Nanobody mutations at the interface with a bacterial pyrophosphokinase

The starting design was a nanobody (VHH) modelled against 2-amino-4-hydroxy-6-hydroxymethyldihydropteridine pyrophosphokinase from Alphaproteobacteria. All structures were computed, and every statement about binding is a prediction drawn from them, not a measurement.

Target sequence: MNRDDGHAPAFDAIVALGSNIGDKVGNIERALSLIAKSGDVQLVKRSRNYRTPPWGKTDQDWFVNACVSVTTELSPHGLLRRCLEVETQMGRERSEKWGPRVIDLDVLVYRGVEMSDKELVLPHPHITQRAFVLAPLADVAADMELNGRTIEEWLHDIDAEGVTPLA

Starting nanobody: QVQLVESGGGLVQAGGSLRLSCAASGFSVSVWRMEWYRQAPGKEREGVALIEPFGHGTRYADSVKGRFTISRDNAKNTVYLQMNSLKPEDTAVYYCNVDRKGPLRGYENYWGQGTQVTVSA

Predicted starting complex, target first:
Amino acid sequence: MNRDDGHAPAFDAIVALGSNIGDKVGNIERALSLIAKSGDVQLVKRSRNYRTPPWGKTDQDWFVNACVSVTTELSPHGLLRRCLEVETQMGRERSEKWGPRVIDLDVLVYRGVEMSDKELVLPHPHITQRAFVLAPLADVAADMELNGRTIEEWLHDIDAEGVTPLA
Amino acid sequence: QVQLVESGGGLVQAGGSLRLSCAASGFSVSVWRMEWYRQAPGKEREGVALIEPFGHGTRYADSVKGRFTISRDNAKNTVYLQMNSLKPEDTAVYYCNVDRKGPLRGYENYWGQGTQVTVSA
Repeated sequence: MNRDDGHAPAFDAIVALGSNIGDKVGNIERALSLIAKSGDVQLVKRSRNYRTPPWGKTDQDWFVNACVSVTTELSPHGLLRRCLEVETQMGRERSEKWGPRVIDLDVLVYRGVEMSDKELVLPHPHITQRAFVLAPLADVAADMELNGRTIEEWLHDIDAEGVTPLA
Repeated sequence: QVQLVESGGGLVQAGGSLRLSCAASGFSVSVWRMEWYRQAPGKEREGVALIEPFGHGTRYADSVKGRFTISRDNAKNTVYLQMNSLKPEDTAVYYCNVDRKGPLRGYENYWGQGTQVTVSA
């Protein structure tokens, strides 16, 4: 049984990842491993890692940001819960009570889904306003349209000062 | 429109019990870490108990371990703090807190207005 969509997109959803504490690149790698561990989320394409400045406060440490496109049988809310479970698990691996979280995972888009409820807004409402989202997103979905423009077009028009790829 | 409303505080004699409630709106208590804090007059706010989402357990400050129990009722979107064997040192304003994602990146804490607990000797 096949769907009639011609050349199906390579992904069902895109997840953004961010870390600004500890081994930031290692945290990204660990989170990618965990999100895919159960076999019901498959990583399709990952962006480069980006070093990005902290917004609003100049005395905070730099972030590492990335995006990954995935295929999945999970619903949009199922994927959200998987992301939150990964965050919680990585926080439990720390020995400190009440310590800060080491990783953030956000569902940016889910193919064919527009929704807004108290747990989840898709597409994510701030994608086109943040270079630290747009830059890695362009690595995985440059020609995807949001609000009438491609990700690449949004990225070219935004101030991306300080957002640089890592090797 | 995240709101947290604490209730159940009051005056109780040492050795007594109280159950605090934290009714939440604007989010589901089932998917976020929920926390109780307290602040005695002239002291810094301190963590008391927390409950992790997804069955990942609970944690307690050493000063309350064995006496206090945090729990969650997902159907009522409410978190509880059962406080047993209360001591005068437990006198404080107790605050409910959710640690959830903000609209941009990172997590933010959202606080209720607090409920007073007074334990008389």

Numbering runs sequentially along each chain, without an antibody scheme. From the binder's CDR3 loop, Lys101 reached an acidic cluster of target Glu87, Asp104 and Asp106, while binder Arg105 lay against target Phe63 and Phe132. CDR2 rested on the target helix bearing Leu84 and Thr88, CDR1 met target Glu119, and the framework contacted target Lys97. Each variant was made from, and compared with, the best design so far, called the template.

1. Glutamate 52 to lysine reversed the charge of a CDR2 residue that lay against target Thr88. The mutation was predicted to weaken binding greatly. The variant could not be placed reliably, so repulsion from nearby target Arg92 is only a possible explanation.

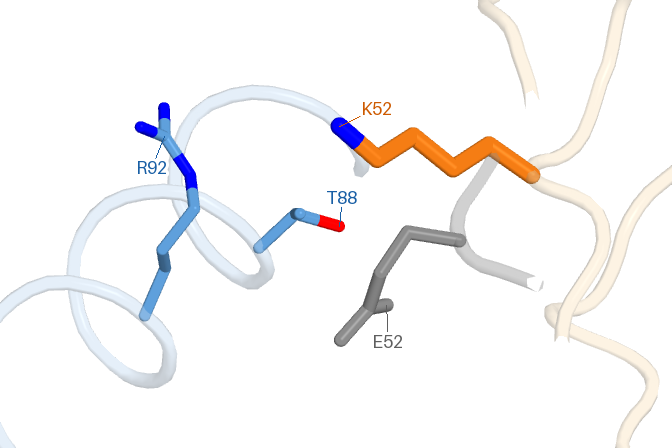
Glutamate 52 to lysine, with the old side chain in gray, the new one in orange, and target Thr88 and Arg92 in blue. Only one of the repeated predictions is pictured each time, with dashes for its possible hydrogen bonds; a bond that most other predictions lack is treated as absent in the text.

2. Arginine 100 to glutamate reversed a CDR3 charge that had no consistent partner on the target. It was predicted to be strongly deleterious. No dependable binding geometry emerged, and the contacts do not explain the loss.

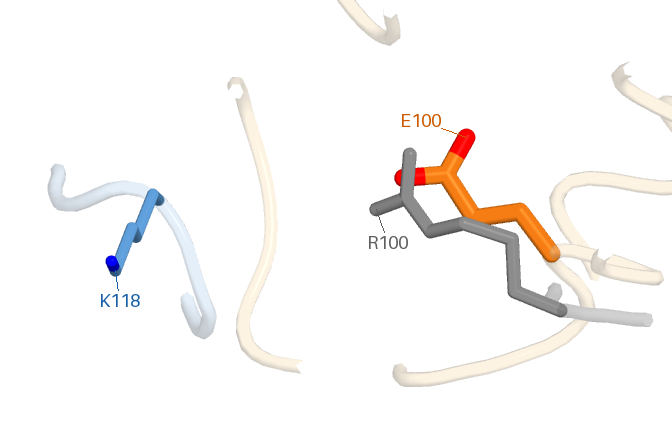
Arginine 100 to glutamate near target Lys118, with the variant overlaid on the template's pose.

3. Lysine 101 to aspartate replaced the residue that formed salt bridges with the acidic cluster and a hydrogen bond with the backbone of target Leu105. Binding was predicted to weaken. The modelled arrangement was uncertain, but a short, negative side chain would probably be repelled by those carboxylates.

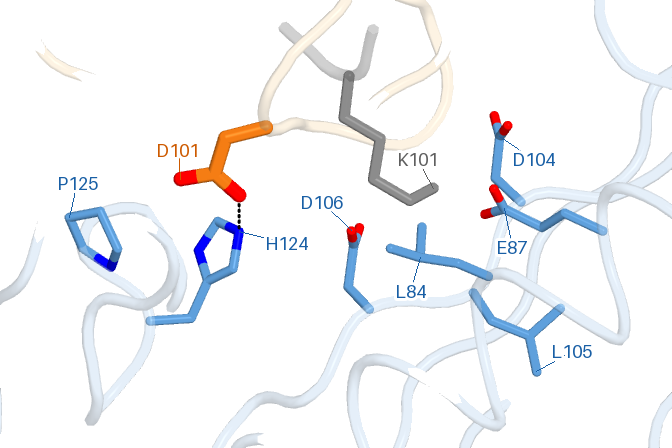
Lysine 101 to aspartate among target Glu87, Asp104, Leu105 and Asp106.

4. Arginine 105 to tryptophan altered a residue that hydrogen-bonded to target Thr52 and the Pro53 backbone, besides touching the two phenylalanines. The mutation was predicted to be neutral and was not kept. Tryptophan settled against target residues including Trp55, Leu108, His124, Phe132 and Val133, so broad packing may have offset the missing hydrogen bonds.

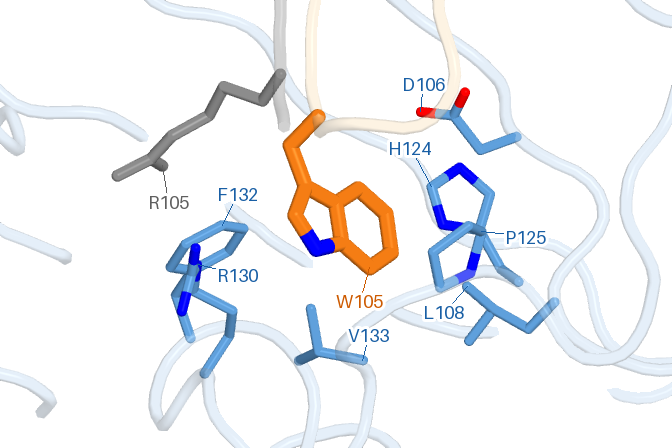
Arginine 105 to tryptophan beside target Leu108, His124, Phe132 and Val133.

5. Serine 28 to threonine, lysine 101 to arginine and arginine 105 to lysine came together. The old residues bonded to target Glu119, the acidic cluster, and target Thr52 and Pro53, respectively. The combination was predicted to weaken binding. It yielded no trustworthy placement, and no single mutation can be blamed, although conserving charge was evidently not enough.

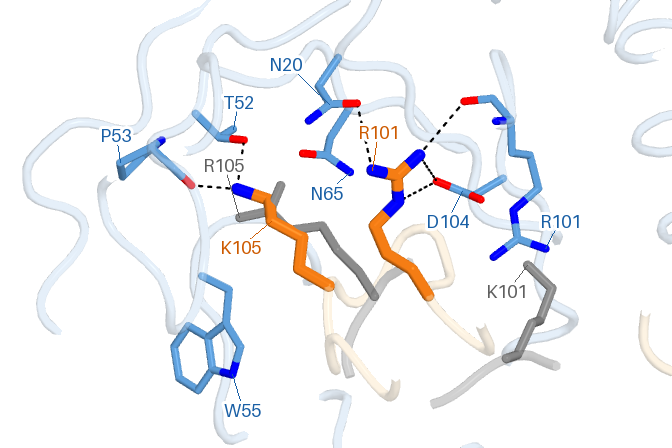
Arginine 105 to lysine and lysine 101 to arginine, with target Thr52, Pro53, Trp55 and Asp104.

6. Serine 28 to tyrosine enlarged the CDR1 residue that hydrogen-bonded to target Glu119. This was predicted to be deleterious. The ring lay against target Lys118 and Glu119 without that bond, although binder Arg100 gained one to the Lys118 backbone. Tyrosine probably carried its hydroxyl too far out to stand in for serine.

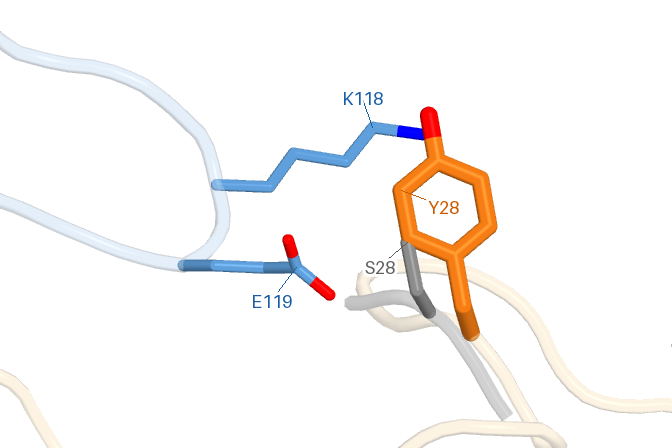
Serine 28 to tyrosine beside target Lys118 and Glu119.

7. Glycine 106 to arginine added a side chain where the binder's backbone hydrogen-bonded to target Asp104. The predicted effect was neutral, and the template stayed. Arginine only grazed target Trp55, while binder Arg105 gained packing on target Asp106 and His124, and binder Ser28 lost its hydrogen bond. Gains and losses may have cancelled.

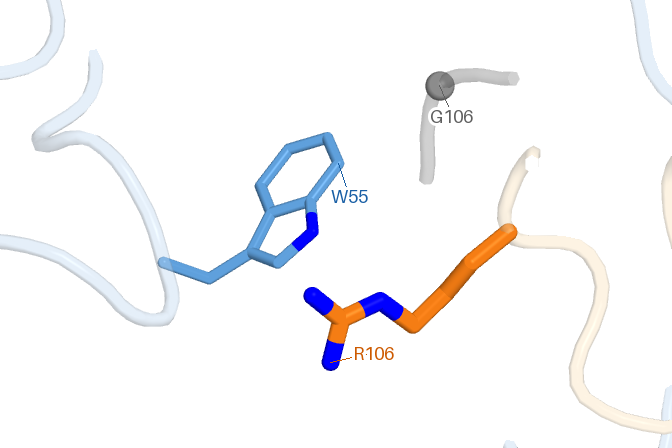
Glycine 106 to arginine near target Trp55, with the template overlaid on the variant's pose.

8. Serine 28 to lysine exchanged the hydrogen-bonding partner of target Glu119 for a positive side chain. It was predicted to weaken binding. Lysine made only glancing contact with the glutamate and formed no salt bridge, suggesting that fit mattered more here than opposite charge.

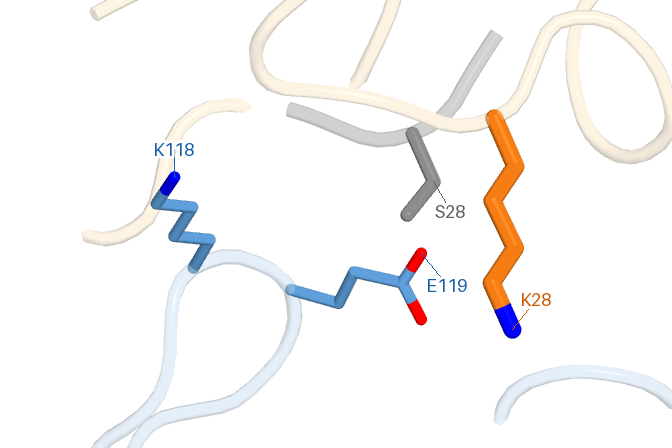
Serine 28 to lysine beside target Lys118 and Glu119.

9. Phenylalanine 54 to arginine replaced a CDR2 ring resting on target Arg81, Leu84 and Glu85. The mutation was predicted to be deleterious. The complex could not be modelled with confidence, but this helical surface plausibly suits a flat ring better than a flexible cation beside target Arg81.

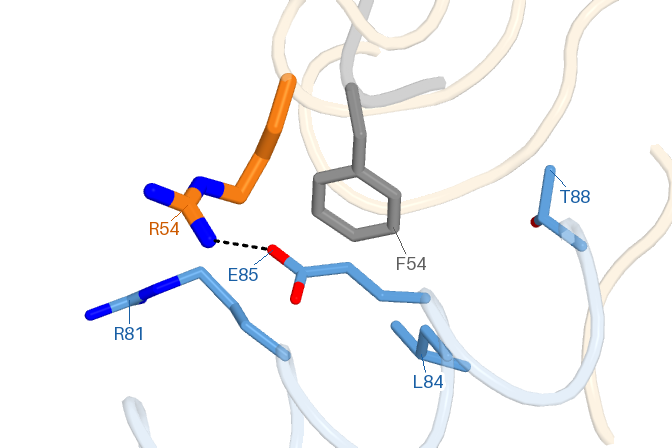
Phenylalanine 54 to arginine with target Arg81, Leu84, Glu85 and Thr88.

10. Alanine 49 to isoleucine, phenylalanine 54 to tyrosine and proline 103 to lysine were combined. The framework alanine had brushed target Trp98, the phenylalanine had covered the helix, and the CDR3 proline had skimmed target His126. The variant was predicted to strengthen binding and became the template. Binder Ile49 remained marginal, while Tyr54 kept packing on target Arg81 and Leu84 and added a backbone hydrogen bond to Arg81. Binder Lys103 lay against target Trp55 and bonded through its backbone to target Arg130. Elsewhere, binder Lys101 lost its salt bridge to target Asp104. The added contacts may explain the gain, but no mutation was tested alone.

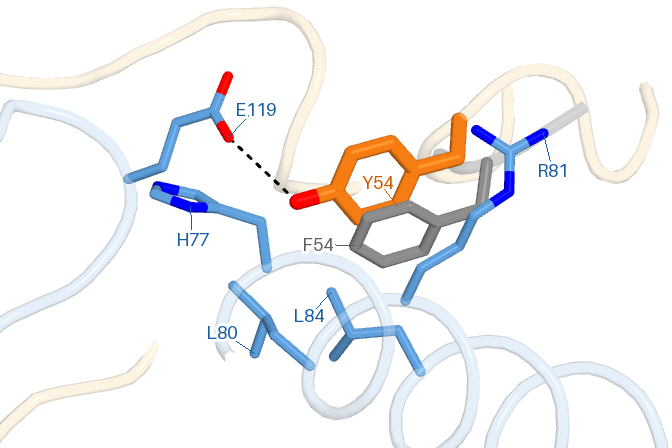
Phenylalanine 54 to tyrosine near target Arg81 and Leu84, with the earlier binder overlaid on the new pose.

11. Tyrosine 107 to phenylalanine removed the hydroxyl from a CDR3 residue that hydrogen-bonded to target Glu87 and lay against target Glu87, Arg101 and Asp104. Binding was predicted to weaken sharply. Of these contacts, only the one with Arg101 survived. The hydroxyl probably held the ring in place beside the acidic cluster.

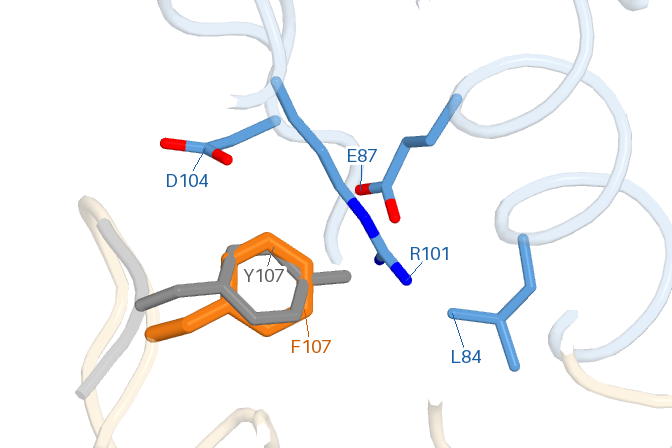
Tyrosine 107 to phenylalanine with target Leu84, Glu87, Arg101 and Asp104.

12. Lysine 101 to histidine changed the residue still bonded to target Glu87, Asp106 and the Leu105 backbone. It was predicted to be highly deleterious. Histidine made only a backbone hydrogen bond to target Arg101. Being shorter and mostly uncharged, it presumably could not pair with the acids as lysine had.

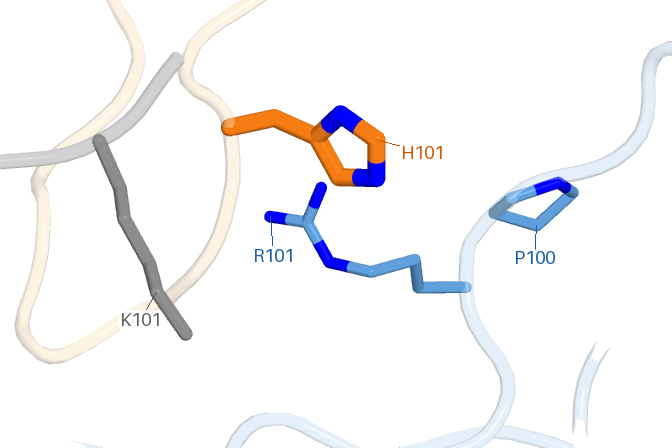
Lysine 101 to histidine near target Pro100 and Arg101, with the template overlaid on the variant's pose.

13. Leucine 50 to histidine, glutamate 52 to serine and lysine 103 to aspartate altered the residues touching, in turn, target Trp98, Thr88, and Trp55 with Arg130. Together they were predicted to weaken binding greatly. Binder His50 stayed on target Trp98 and bonded to the Lys97 backbone, while binder Ser52 scarcely reached target Thr88. Binder Asp103 gained a hydrogen bond to target His126 and a salt bridge to target Arg130. These polar contacts may not have repaid the lost packing and the cost of shedding water, but the individual effects cannot be separated.

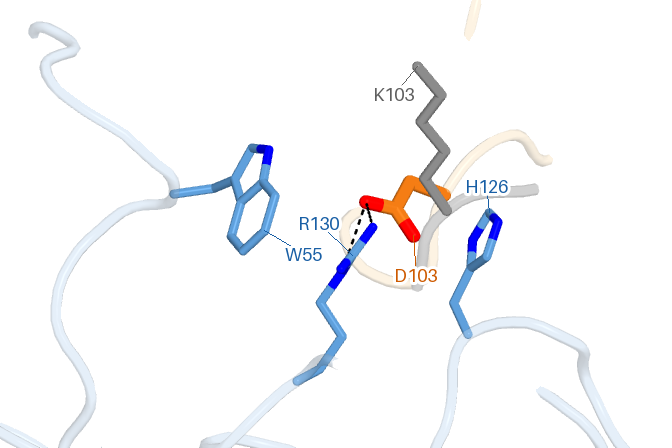
Lysine 103 to aspartate with target Trp55, His126 and Arg130.

14. Glycine 47 to methionine, leucine 50 to glutamine and leucine 104 to tryptophan were made together. The first two positions bordered target Trp98, while binder Leu104 nestled among target Asp106, Leu108, His124, His126 and Val133. The set was predicted to be deleterious. Binder Met47 and Gln50 both lay against target Trp98, but binder Trp104 met target Trp55 instead of the leucine's partners. Tryptophan may have been too bulky for that recess, though its effect was not isolated.

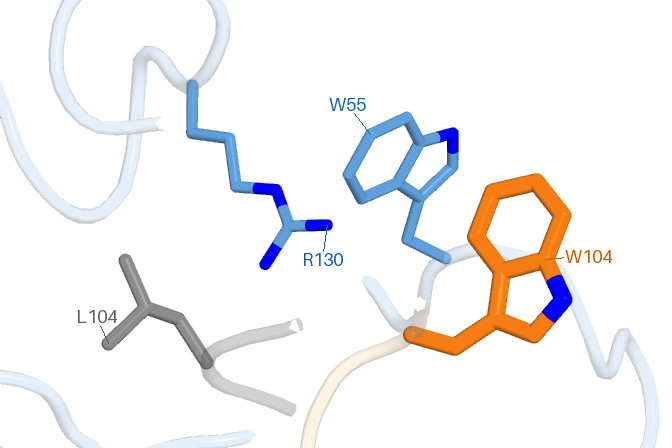
Leucine 104 to tryptophan near target Trp55 and Arg130, with the template overlaid on the variant's pose.

15. Arginine 105 to valine shortened a side chain that bonded to target Thr52 and Pro53 and lay against target Trp55, Phe63 and Phe132. The mutation was predicted to weaken binding severely. Valine only brushed target Asp106 and Arg130, and binder Gly106 and Tyr107 lost their hydrogen bonds to the acidic cluster. Since tryptophan had been tolerated, this site probably needs a large side chain with a flat surface.

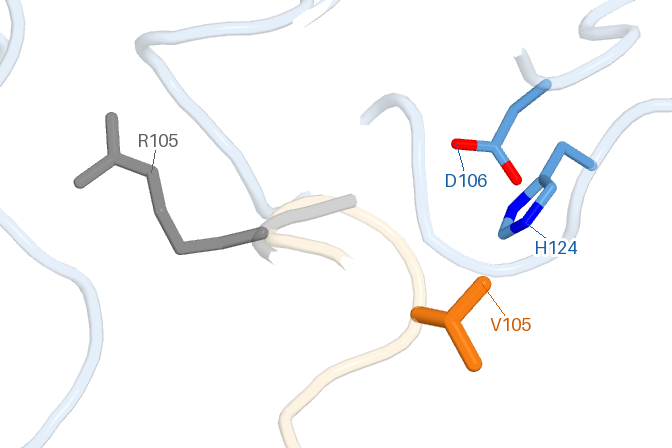
Arginine 105 to valine near target Asp106 and His124, with the template overlaid on the variant's pose.

16. Serine 28 to threonine added a methyl group to a residue that, in this template, only lightly touched target Lys118 and Glu119. It was predicted to be beneficial and was carried forward. Threonine hydrogen-bonded to target Glu119 through both backbone and side chain. Binder Trp32 and Arg100 also gained contacts with this target loop, although binder Ser30 lost its bond there. The branched side chain may have steadied a hydroxyl at a suitable distance. The same mutation had been part of variant 5, which shows how little a combination reveals about each member.

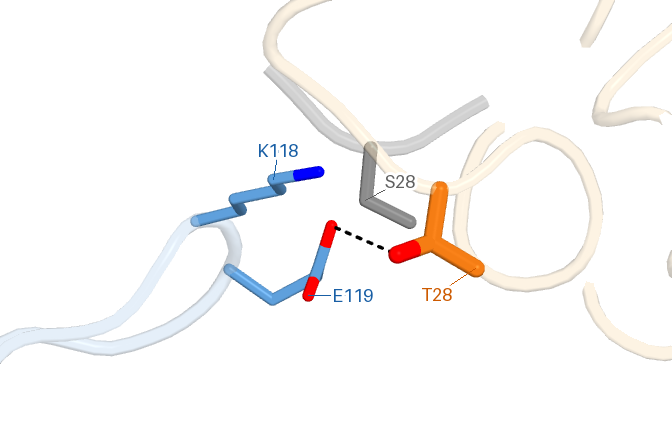
Serine 28 to threonine beside target Lys118 and Glu119.

17. Aspartate 99 to glutamine neutralized a CDR3 residue that formed a salt bridge with target Arg101. This was predicted to strengthen binding, and the variant became the template. Glutamine both hydrogen-bonded to that arginine and lay against it, while binder Lys101 gained contact with target Leu84. The longer amide may have fitted better and cost less to remove from water.

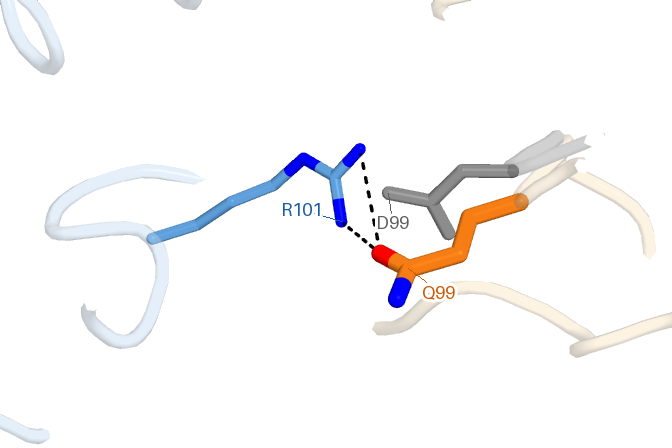
Aspartate 99 to glutamine beside target Arg101.

18. Lysine 101 to glycine removed the side chain that engaged target Leu84, Glu87, Leu105 and Asp106. It was predicted to be strongly deleterious. Glycine had only faint contact with target Arg101 and Asp106, and binder Gln99 and Arg100 lost their hydrogen bonds. The lysine thus appeared to anchor its neighbours as well.

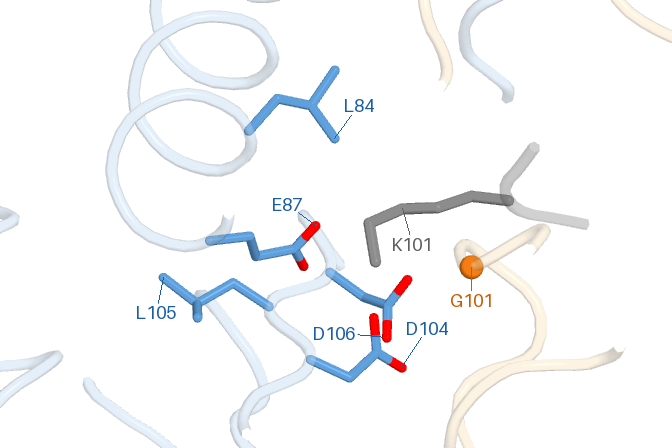
Lysine 101 to glycine among target Leu84, Glu87, Asp104, Leu105 and Asp106.

The best design was variant 17, which had a confidently modelled interface and was predicted to bind far more strongly than the start. It carried serine 28 to threonine, alanine 49 to isoleucine, phenylalanine 54 to tyrosine, aspartate 99 to glutamine and proline 103 to lysine.

Final nanobody: QVQLVESGGGLVQAGGSLRLSCAASGFTVSVWRMEWYRQAPGKEREGVILIEPYGHGTRYADSVKGRFTISRDNAKNTVYLQMNSLKPEDTAVYYCNVQRKGKLRGYENYWGQGTQVTVSA

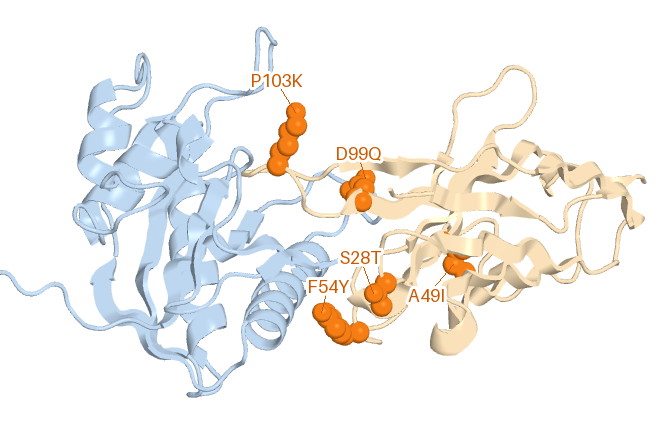
The final complex, with the target in pale blue, the binder in pale orange and the side chains that differ from the start as orange spheres.

Against this target, the predictions favor a binder anchored through CDR3. They favor lysine at binder position 101 to pair with target Glu87 and Asp106, tyrosine at 107 to offer target Glu87 a hydroxyl, and a large residue at 105, arginine or tryptophan, against the target's aromatic patch. Glutamine is preferred to aspartate at 99, facing target Arg101. Leucine at 104 fits beside target Leu108 and Val133, although it was replaced only in combination.

Around that anchor, the predictions favor threonine at binder position 28 for target Glu119 and an aromatic ring at 54 on the target helix. They disfavor long or bulky residues at 28, a small residue at 105, loss of the lysine at 101 or the hydroxyl at 107, and charge reversal at binder Glu52 or Arg100.